# Designing a minibinder for Aquimarina 3-methyl-2-oxobutanoate hydroxymethyltransferase

Target sequence: MSAVCIFLCSFSVNAQKDGSKDEVSRYKEEVKQTILNFFEGFHEGDTSKIKKTIDHNIAMQTIAKNKEGKLRTVQTDVKKFLDVIHNRPADQRWDERLLLFKIDTDSGIANAWTPYEFYVNDKFSHCGVNVFQLFNDGNSWKIIAIADTRNKEGCK

Starting binder: GVSFFESGSFGMPPDEALEELIALLEYAKENGKSMSKEEKKKVLRHIKFNIKLLIFFAEQQEKADNE

Here is the predicted structure of the unmutated complex.
Amino acid sequence: MSAVCIFLCSFSVNAQKDGSKDEVSRYKEEVKQTILNFFEGFHEGDTSKIKKTIDHNIAMQTIAKNKEGKLRTVQTDVKKFLDVIHNRPADQRWDERLLLFKIDTDSGIANAWTPYEFYVNDKFSHCGVNVFQLFNDGNSWKIIAIADTRNKEGCK
Amino acid sequence: GVSFFESGSFGMPPDEALEELIALLEYAKENGKSMSKEEKKKVLRHIKFNIKLLIFFAEQQEKADNE
Repeated sequence: MSAVCIFLCSFSVNAQKDGSKDEVSRYKEEVKQTILNFFEGFHEGDTSKIKKTIDHNIAMQTIAKNKEGKLRTVQTDVKKFLDVIHNRPADQRWDERLLLFKIDTDSGIANAWTPYEFYVNDKFSHCGVNVFQLFNDGNSWKIIAIADTRNKEGCK
Repeated sequence: GVSFFESGSFGMPPDEALEELIALLEYAKENGKSMSKEEKKKVLRHIKFNIKLLIFFAEQQEKADNE
């Protein structure tokens, strides 16, 4: 009268989600690579590399104080931003060093938190945080939004 | 230092761009007669870039101030 216990013990829970964990890790690595490619273009002054990482309708904004000292969001003109990058002389090196990547993603959307330090010709300039939003267009991850902050102190 | 640009920035901050432009103009004023053709070209490129960058920041500041 022991055969019933054996059959109940043979119901195994299918081990799912190893592929799900592998998929999330893969997505995070791909998102990180898109962000690294964006900064590669930024550092080199190569707007063609930058354009490959961003959506056509990307929203770029920054957190700034107005003349009354109140914090505002300011929309950045993407064409003017790219024009600045394109026209930067190569011997004025801009180096945004990303200190870490905190990435959340599913298969279609992602966000990234990247604290940074910025150097001009190897001299410390400022620090802050970038916040990215990305989507997967079926071929690659594209940046759809960037917002940033800037600080002279309190870095790291 | 007192900053005239309180807006956030991409790249070199506005007060650093302003100081760079001042240094470039002073260098050109003091050394312009002795600069080679190649040095003049390089200095002019840097002047033009820093002006472009400051115009970008001025527009950002105007947006922030108008809100």

Nothing here is measured in a lab: the structures and the outcomes are all computed predictions.

## 1. E20M and A64L

What do E20M, in the binder's first helix, and A64L, in its second, achieve? The variant ranks about level with the start, which is retained. Met20 rests against target Gln92, which glutamate only grazed. Leu64 extends alanine's contact with target Asn66 to Ala64, Lys65 and Arg72. Hydrogen bonds elsewhere both form and break, and the added contact brings no net benefit.

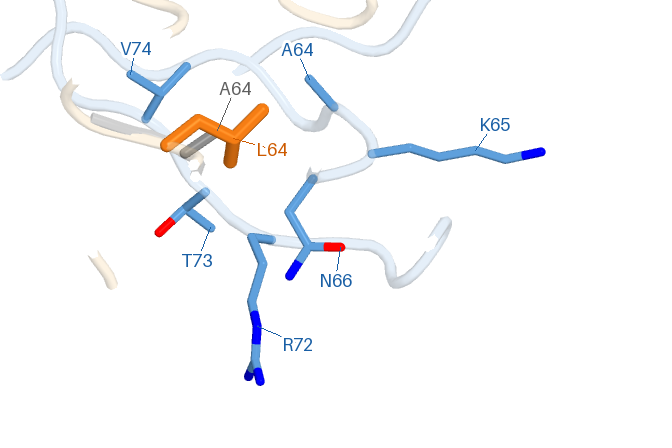
A64L beside target Ala64, Lys65, Asn66 and Arg72, with the old side chain gray, the new one orange and the target's residues blue. Throughout, dashed lines are the polar contacts of just the one model drawn; some don't hold up in repeat predictions, and the text doesn't count them.

## 2. S9F, F49V and E59D

How does the binder fare with S9F in its N-terminal loop and F49V and E59D in the second helix? It ranks far lower, and all three are dropped. No reliable pose emerges, so only the old contacts offer clues. Ser9 had little contact, but Phe49 lay against target Val84, Asn87, Arg88, Pro89 and Trp94, and Glu59 formed a salt bridge with target Lys80. The shorter replacements may fail to reach these partners.

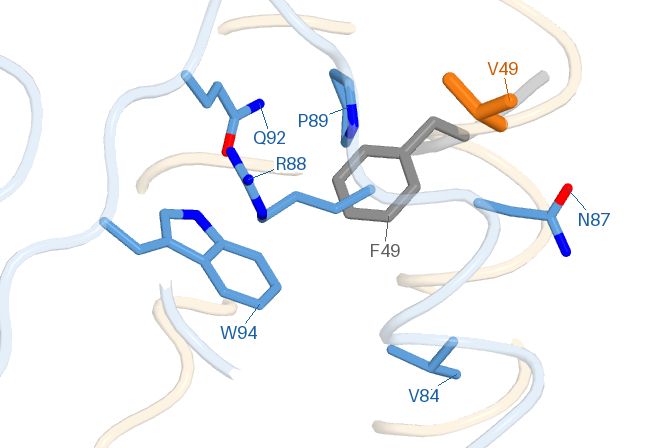
F49V with target Val84, Asn87, Arg88, Pro89 and Trp94.

## 3. F5S and S7G

What happens when F5S and S7G shrink side chains in the loop? The variant ranks higher and becomes the best design so far. Phe5 had no stable partner, and serine only brushes target Thr62 and Ala64. Gly7 trades serine's faint contacts for a hydrogen bond between its backbone and that of target Ile63. Glycine's flexibility may permit this approach, though shedding an idle hydrophobic ring could also help.

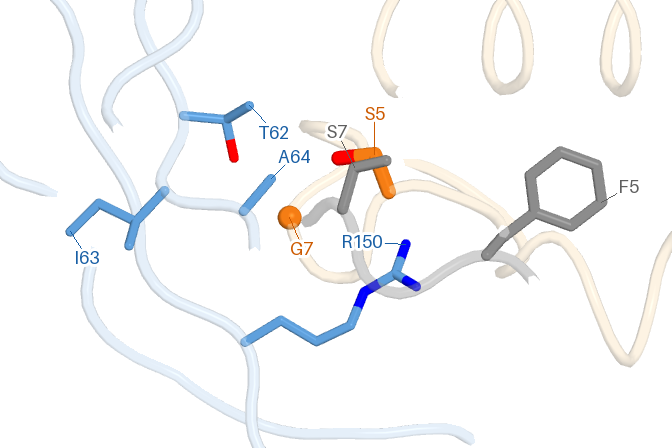
S7G and F5S near target Thr62, Ile63 and Ala64, with the old binder laid onto the new pose.

## 4. D15E and D65Q

What follows from D15E in the first helix and D65Q at the end of the second? A weaker binder is expected, so neither is kept. Asp15 formed a salt bridge with target Lys152, while Asp65 lay against target Lys67 and hydrogen-bonded to its backbone. Both replacements make only glancing contact with these lysines. Aspartate's short reach seems to suit these sites, since even keeping the charge at 15 does not preserve the bridge.

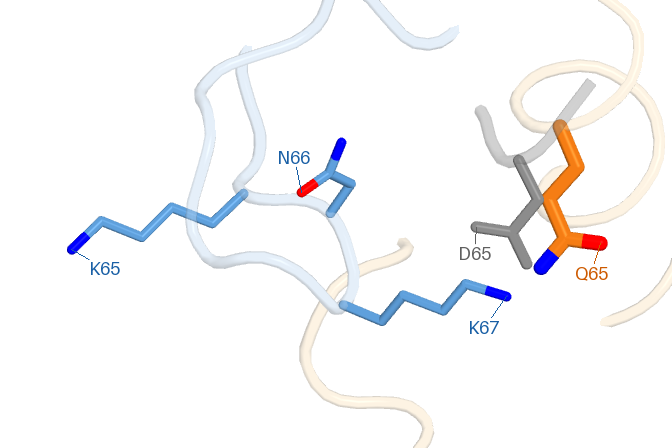
D65Q beside target Lys65, Asn66 and Lys67.

## 5. F4L, Q60E and E67Q

Where do F4L in the loop, Q60E in the second helix and E67Q at the C-terminus leave the design? It ranks higher, and all three carry forward. Leu4 finds a hydrophobic partner in target Leu71, where phenylalanine had none. Gln67 still touches target Arg72 and adds a hydrogen bond to the backbone of Thr73. Glu60 repeats glutamine's contact with target Val74 and hydrogen bond to Thr76, so the new contacts at the chain ends are the likelier explanation.

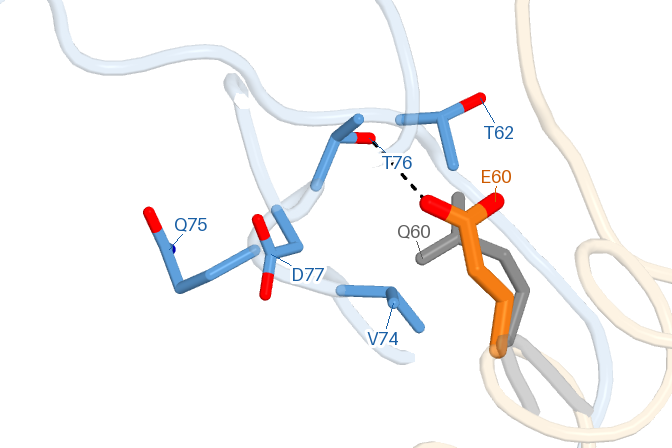
Q60E with target Val74, Gln75 and Thr76.

## 6. F10W and G11F

What is the effect of F10W and G11F, neighbors in the loop? This variant is expected to be a stronger binder and becomes the best design so far. Trp10 keeps phenylalanine's contacts with target Met60, Phe81 and Ile146, adds Gln61, Thr62 and Asp148, and hydrogen-bonds to Thr76. It leaves target Phe42, which Phe11 now meets along with Phe81, Val84, Ile85 and Trp94. Glycine had scarcely touched the target. Together the rings appear to fill a largely hydrophobic surface more completely.

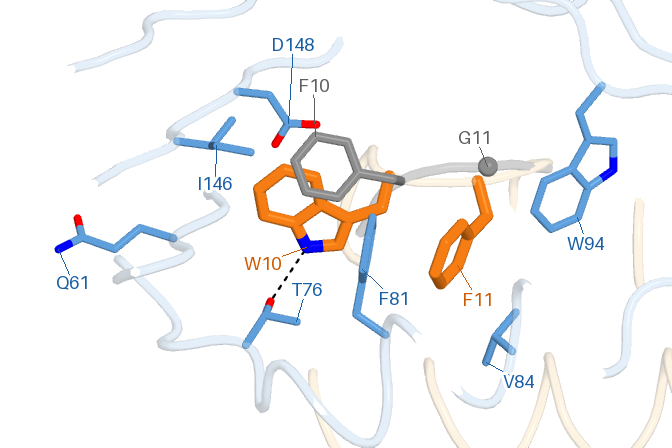
F10W and G11F among target Gln61, Thr76, Phe81, Val84, Trp94, Ile146 and Asp148.

## 7. S9F, L24N and R45H

How do S9F in the loop, L24N in the first helix and R45H in the second compare? The variant ranks higher, and all three are adopted. Phe9 gives up serine's hydrogen bonds to target Thr62 and Asp148 but stays against Arg150, whose charged group can interact favorably with a ring. His45 keeps arginine's contact with target Pro89 and adds a hydrogen bond to the backbone of Asn87. Position 24 has no lasting target contact either way. Credit cannot be divided, but S9F is evidently acceptable here, unlike in variant 2's combination.

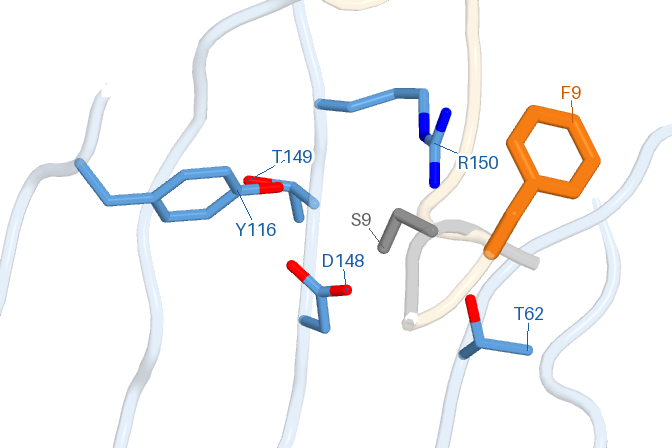
S9F near target Thr62, Asp148 and Arg150.

## 8. S3L, E16N and K63L

What comes of S3L in the loop, E16N in the first helix and K63L in the second? The design ranks far lower and is discarded. Leu3 loses serine's backbone hydrogen bond to target Asn151. Asn16 touches target Val120 instead of hydrogen-bonding to Ser125. Leu63 stays against target Val74 but cannot make lysine's hydrogen bond to the Gln75 backbone. The pose also shifts, suggesting that these polar links help position the binder.

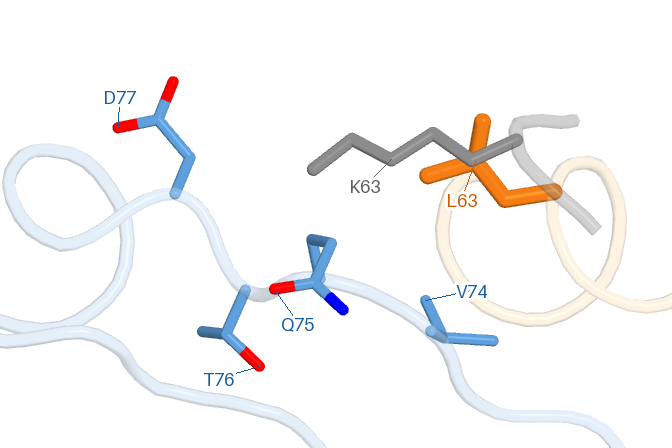
K63L beside target Val74, Gln75 and Thr76.

## 9. F9L, E16H and F56R

How does the design respond to F9L in the loop, E16H in the first helix and F56R in the second? A much weaker binder is expected, and none is kept. Leu9 exchanges the ring's contact with target Arg150 for a backbone hydrogen bond. His16, like asparagine before it, leaves target Ser125 for Val120. Phe56 covered target Thr76, Lys80 and Val84; arginine keeps Val84, bonds to the Lys80 backbone and forms a salt bridge with Asp83. These polar gains apparently cannot offset the losses, which include backbone bonds from binder Gly7 and Gly8.

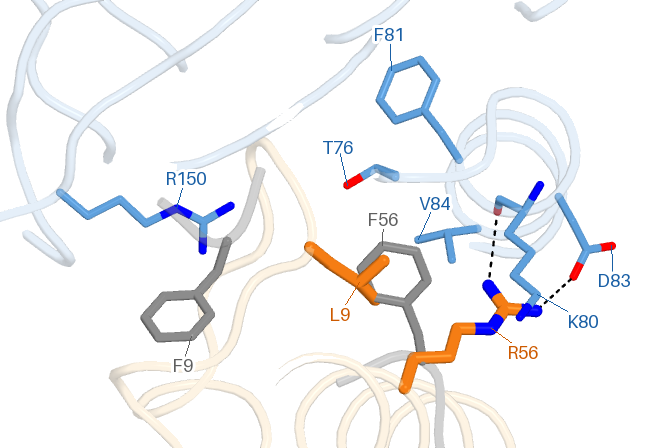
F56R and F9L with target Thr76, Lys80, Asp83, Val84 and Arg150.

## 10. H45R and E60Q

What if H45R and E60Q restore starting residues in the second helix? The ranking is essentially unchanged, so His45 and Glu60 stay. Arg45 keeps target Pro89 but loses the bond to Asn87. Gln60 touches target Val74 and hydrogen-bonds to Thr76, just as glutamate does. Unless the effects cancel, the gains in variants 5 and 7 probably came mostly from their other substitutions.

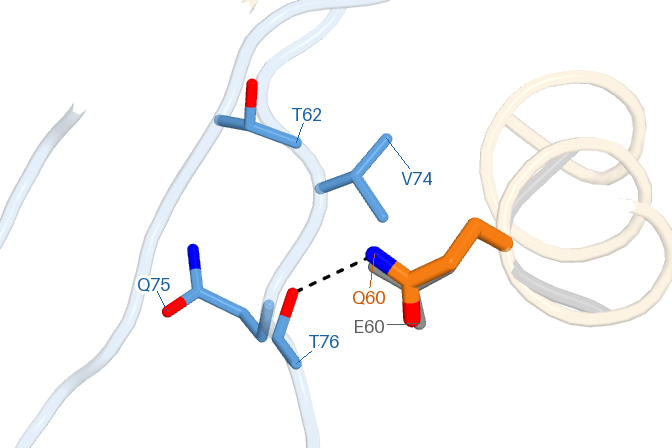
E60Q beside target Val74 and Thr76.

## 11. H46K and F49Y

What do H46K and F49Y do in the second helix? The variant ranks far lower and is set aside. Lys46 stays against target Pro89 and replaces histidine's hydrogen bond to Asp91 with a salt bridge. Tyr49 keeps most of phenylalanine's partners but loses target Trp94, and binder Trp10 slips away from target Gln61 and Thr62. The added hydroxyl may fit poorly and disturb the loop, though lysine could share responsibility.

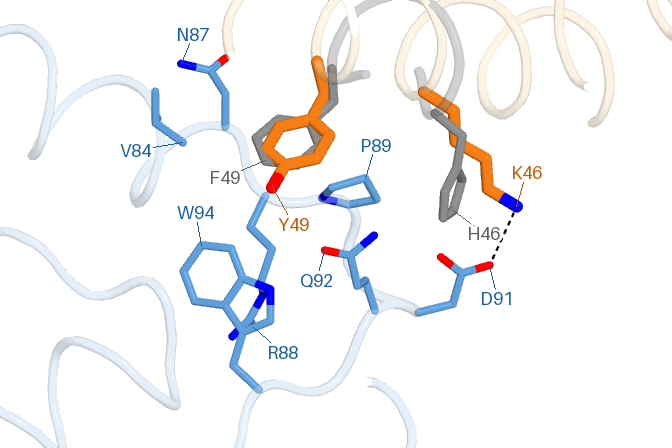
F49Y and H46K with target Val84, Pro89, Asp91 and Trp94.

## 12. V2I and F49M

How do V2I, near the N-terminus, and F49M, in the second helix, turn out? They rank lower and are not retained. Ile2 loses valine's marginal contacts with target Asn151 and Gly154. Met49 reaches the same target residues as phenylalanine, so its contacts do not explain the decline. A flexible chain may fit less snugly than a flat ring, and binder Trp10 also loses its backbone bond to target Asp148.

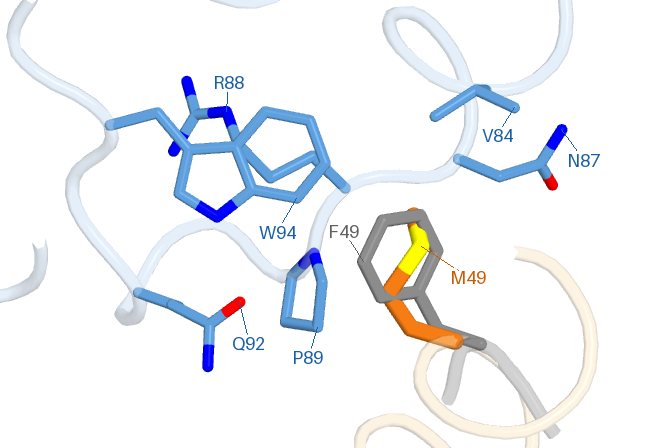
F49M among target Val84, Asn87, Arg88, Pro89 and Trp94.

## 13. S3D, K52M and A64L

What results from S3D in the loop with K52M and A64L in the second helix? The variant is expected to be a weaker binder, and the best design so far stands. Asp3 loses the backbone bond to target Asn151. Met52 touches target Asp83, Val84 and Asn87 but forfeits lysine's salt bridge with Asp83. Leu64 again reaches beyond target Asn66. Since A64L was part of a neutral pair in variant 1, the lost polar links are the likelier cause.

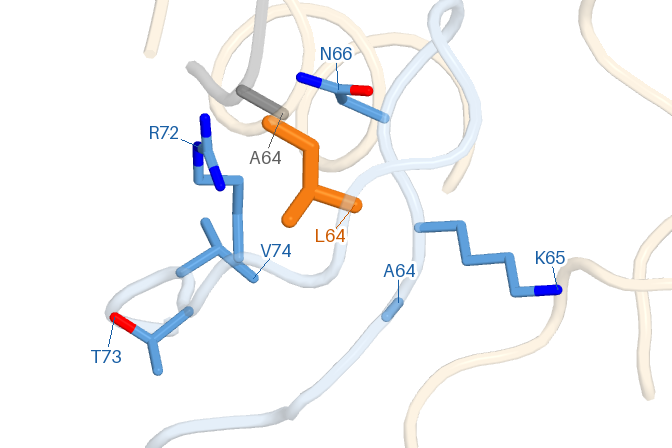
A64L near target Ala64, Asn66, Arg72 and Val74.

## 14. F56E and E60L

What happens when F56E and E60L rearrange polarity along the second helix? The design ranks lower, and both are dropped. Glu56 keeps only target Val84, losing the ring's contacts with Thr76 and Lys80. Leu60 keeps target Val74 but cannot hydrogen-bond to Thr76. That threonine seems best served by a ring at 56 and a polar partner at 60.

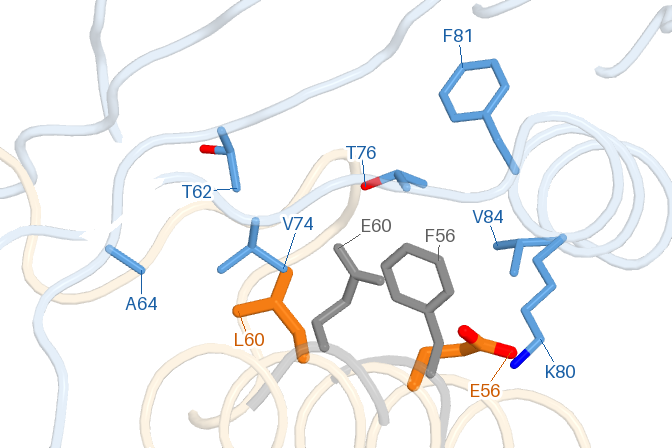
E60L and F56E with target Val74, Thr76, Lys80 and Val84.

## 15. M12L and F56L

What do M12L in the loop and F56L in the second helix yield? A far weaker binder is expected, so neither carries forward. Methionine nestled against target Gln92, Trp94 and Val120, which the shorter, branched leucine only skims. Leu56 keeps target Lys80 but loses Thr76 and Val84. Binder Leu53 also parts from target Trp94. Hydrophobicity alone appears insufficient without the matching reach and shape.

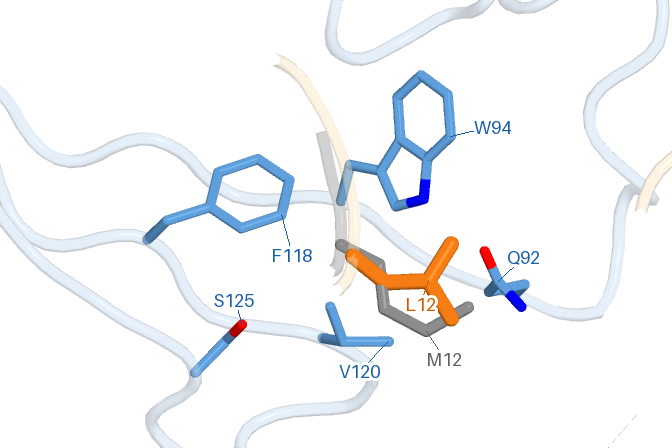
M12L near target Gln92, Trp94, Phe118 and Val120.

## 16. F11P and F49Y

How does F11P in the loop fare alongside F49Y in the second helix? The pair ranks far lower and is discarded. Pro11 keeps target Trp94 but leaves Phe42, Phe81, Val84 and Ile85 for Phe118 and Val120, with backbone bonds to Ser125 and Arg150. Tyr49 hydrogen-bonds to target Gln92 but again loses Trp94. Binder Phe9 moves onto target Phe42 and Met60 while Trp10 leaves Met60, suggesting the loop has slipped out of register.

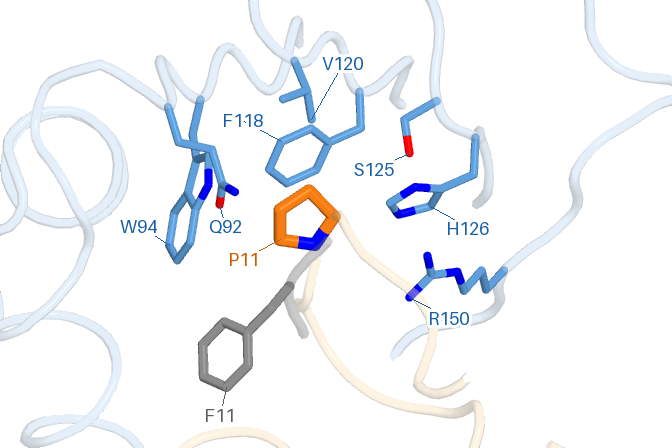
F11P with target Trp94, Phe118, Val120, Ser125 and Arg150.

## What the predictions favor

The best design overall is variant 7, which ranks far higher than the start and has a confidently predicted interface. It carries F4L, F5S, S7G, S9F, F10W, G11F, L24N, R45H, Q60E and E67Q.

Final sequence: GVSLSEGGFWFMPPDEALEELIANLEYAKENGKSMSKEEKKKVLHHIKFNIKLLIFFAEEQEKADNQ

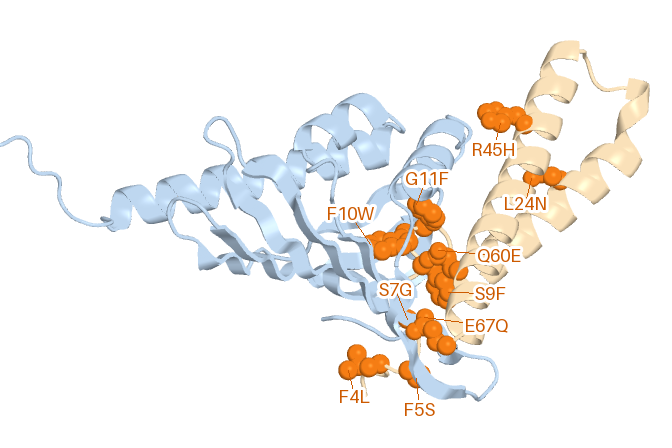
The whole final complex, with the target pale blue, the binder pale orange and the side chains that differ from the start as orange spheres.

Because substitutions come in groups, preferences at single positions are inferences. In the loop, the predictions favor large aromatics: Trp10 against target Met60, Phe81 and Ile146, Phe11 against Phe42, Val84, Ile85 and Trp94, and probably Phe9 against Arg150. Flexible Gly7 and Gly8 make backbone hydrogen bonds nearby, and long, unbranched Met12 reaches target Trp94 and Val120.

In the second helix, they favor Phe49 between target Val84, Pro89 and Trp94, and Phe56 over Thr76, Lys80 and Val84. Position 60 suits glutamate or glutamine, either of which bonds to target Thr76, while 45 appears to accept histidine or arginine.

The favored polar pairings are binder Ser3 with target Asn151, Asp15 with Lys152, Glu16 with Ser125, His46 with Asp91, Lys52 with Asp83, Glu59 with Lys80, Lys63 with Gln75 and Asp65 with Lys67. The predictions argue against replacing Phe49 or Phe56, even with similar residues, against proline at 11 or leucine at 12, and against trading these polar links for extra hydrophobic contact.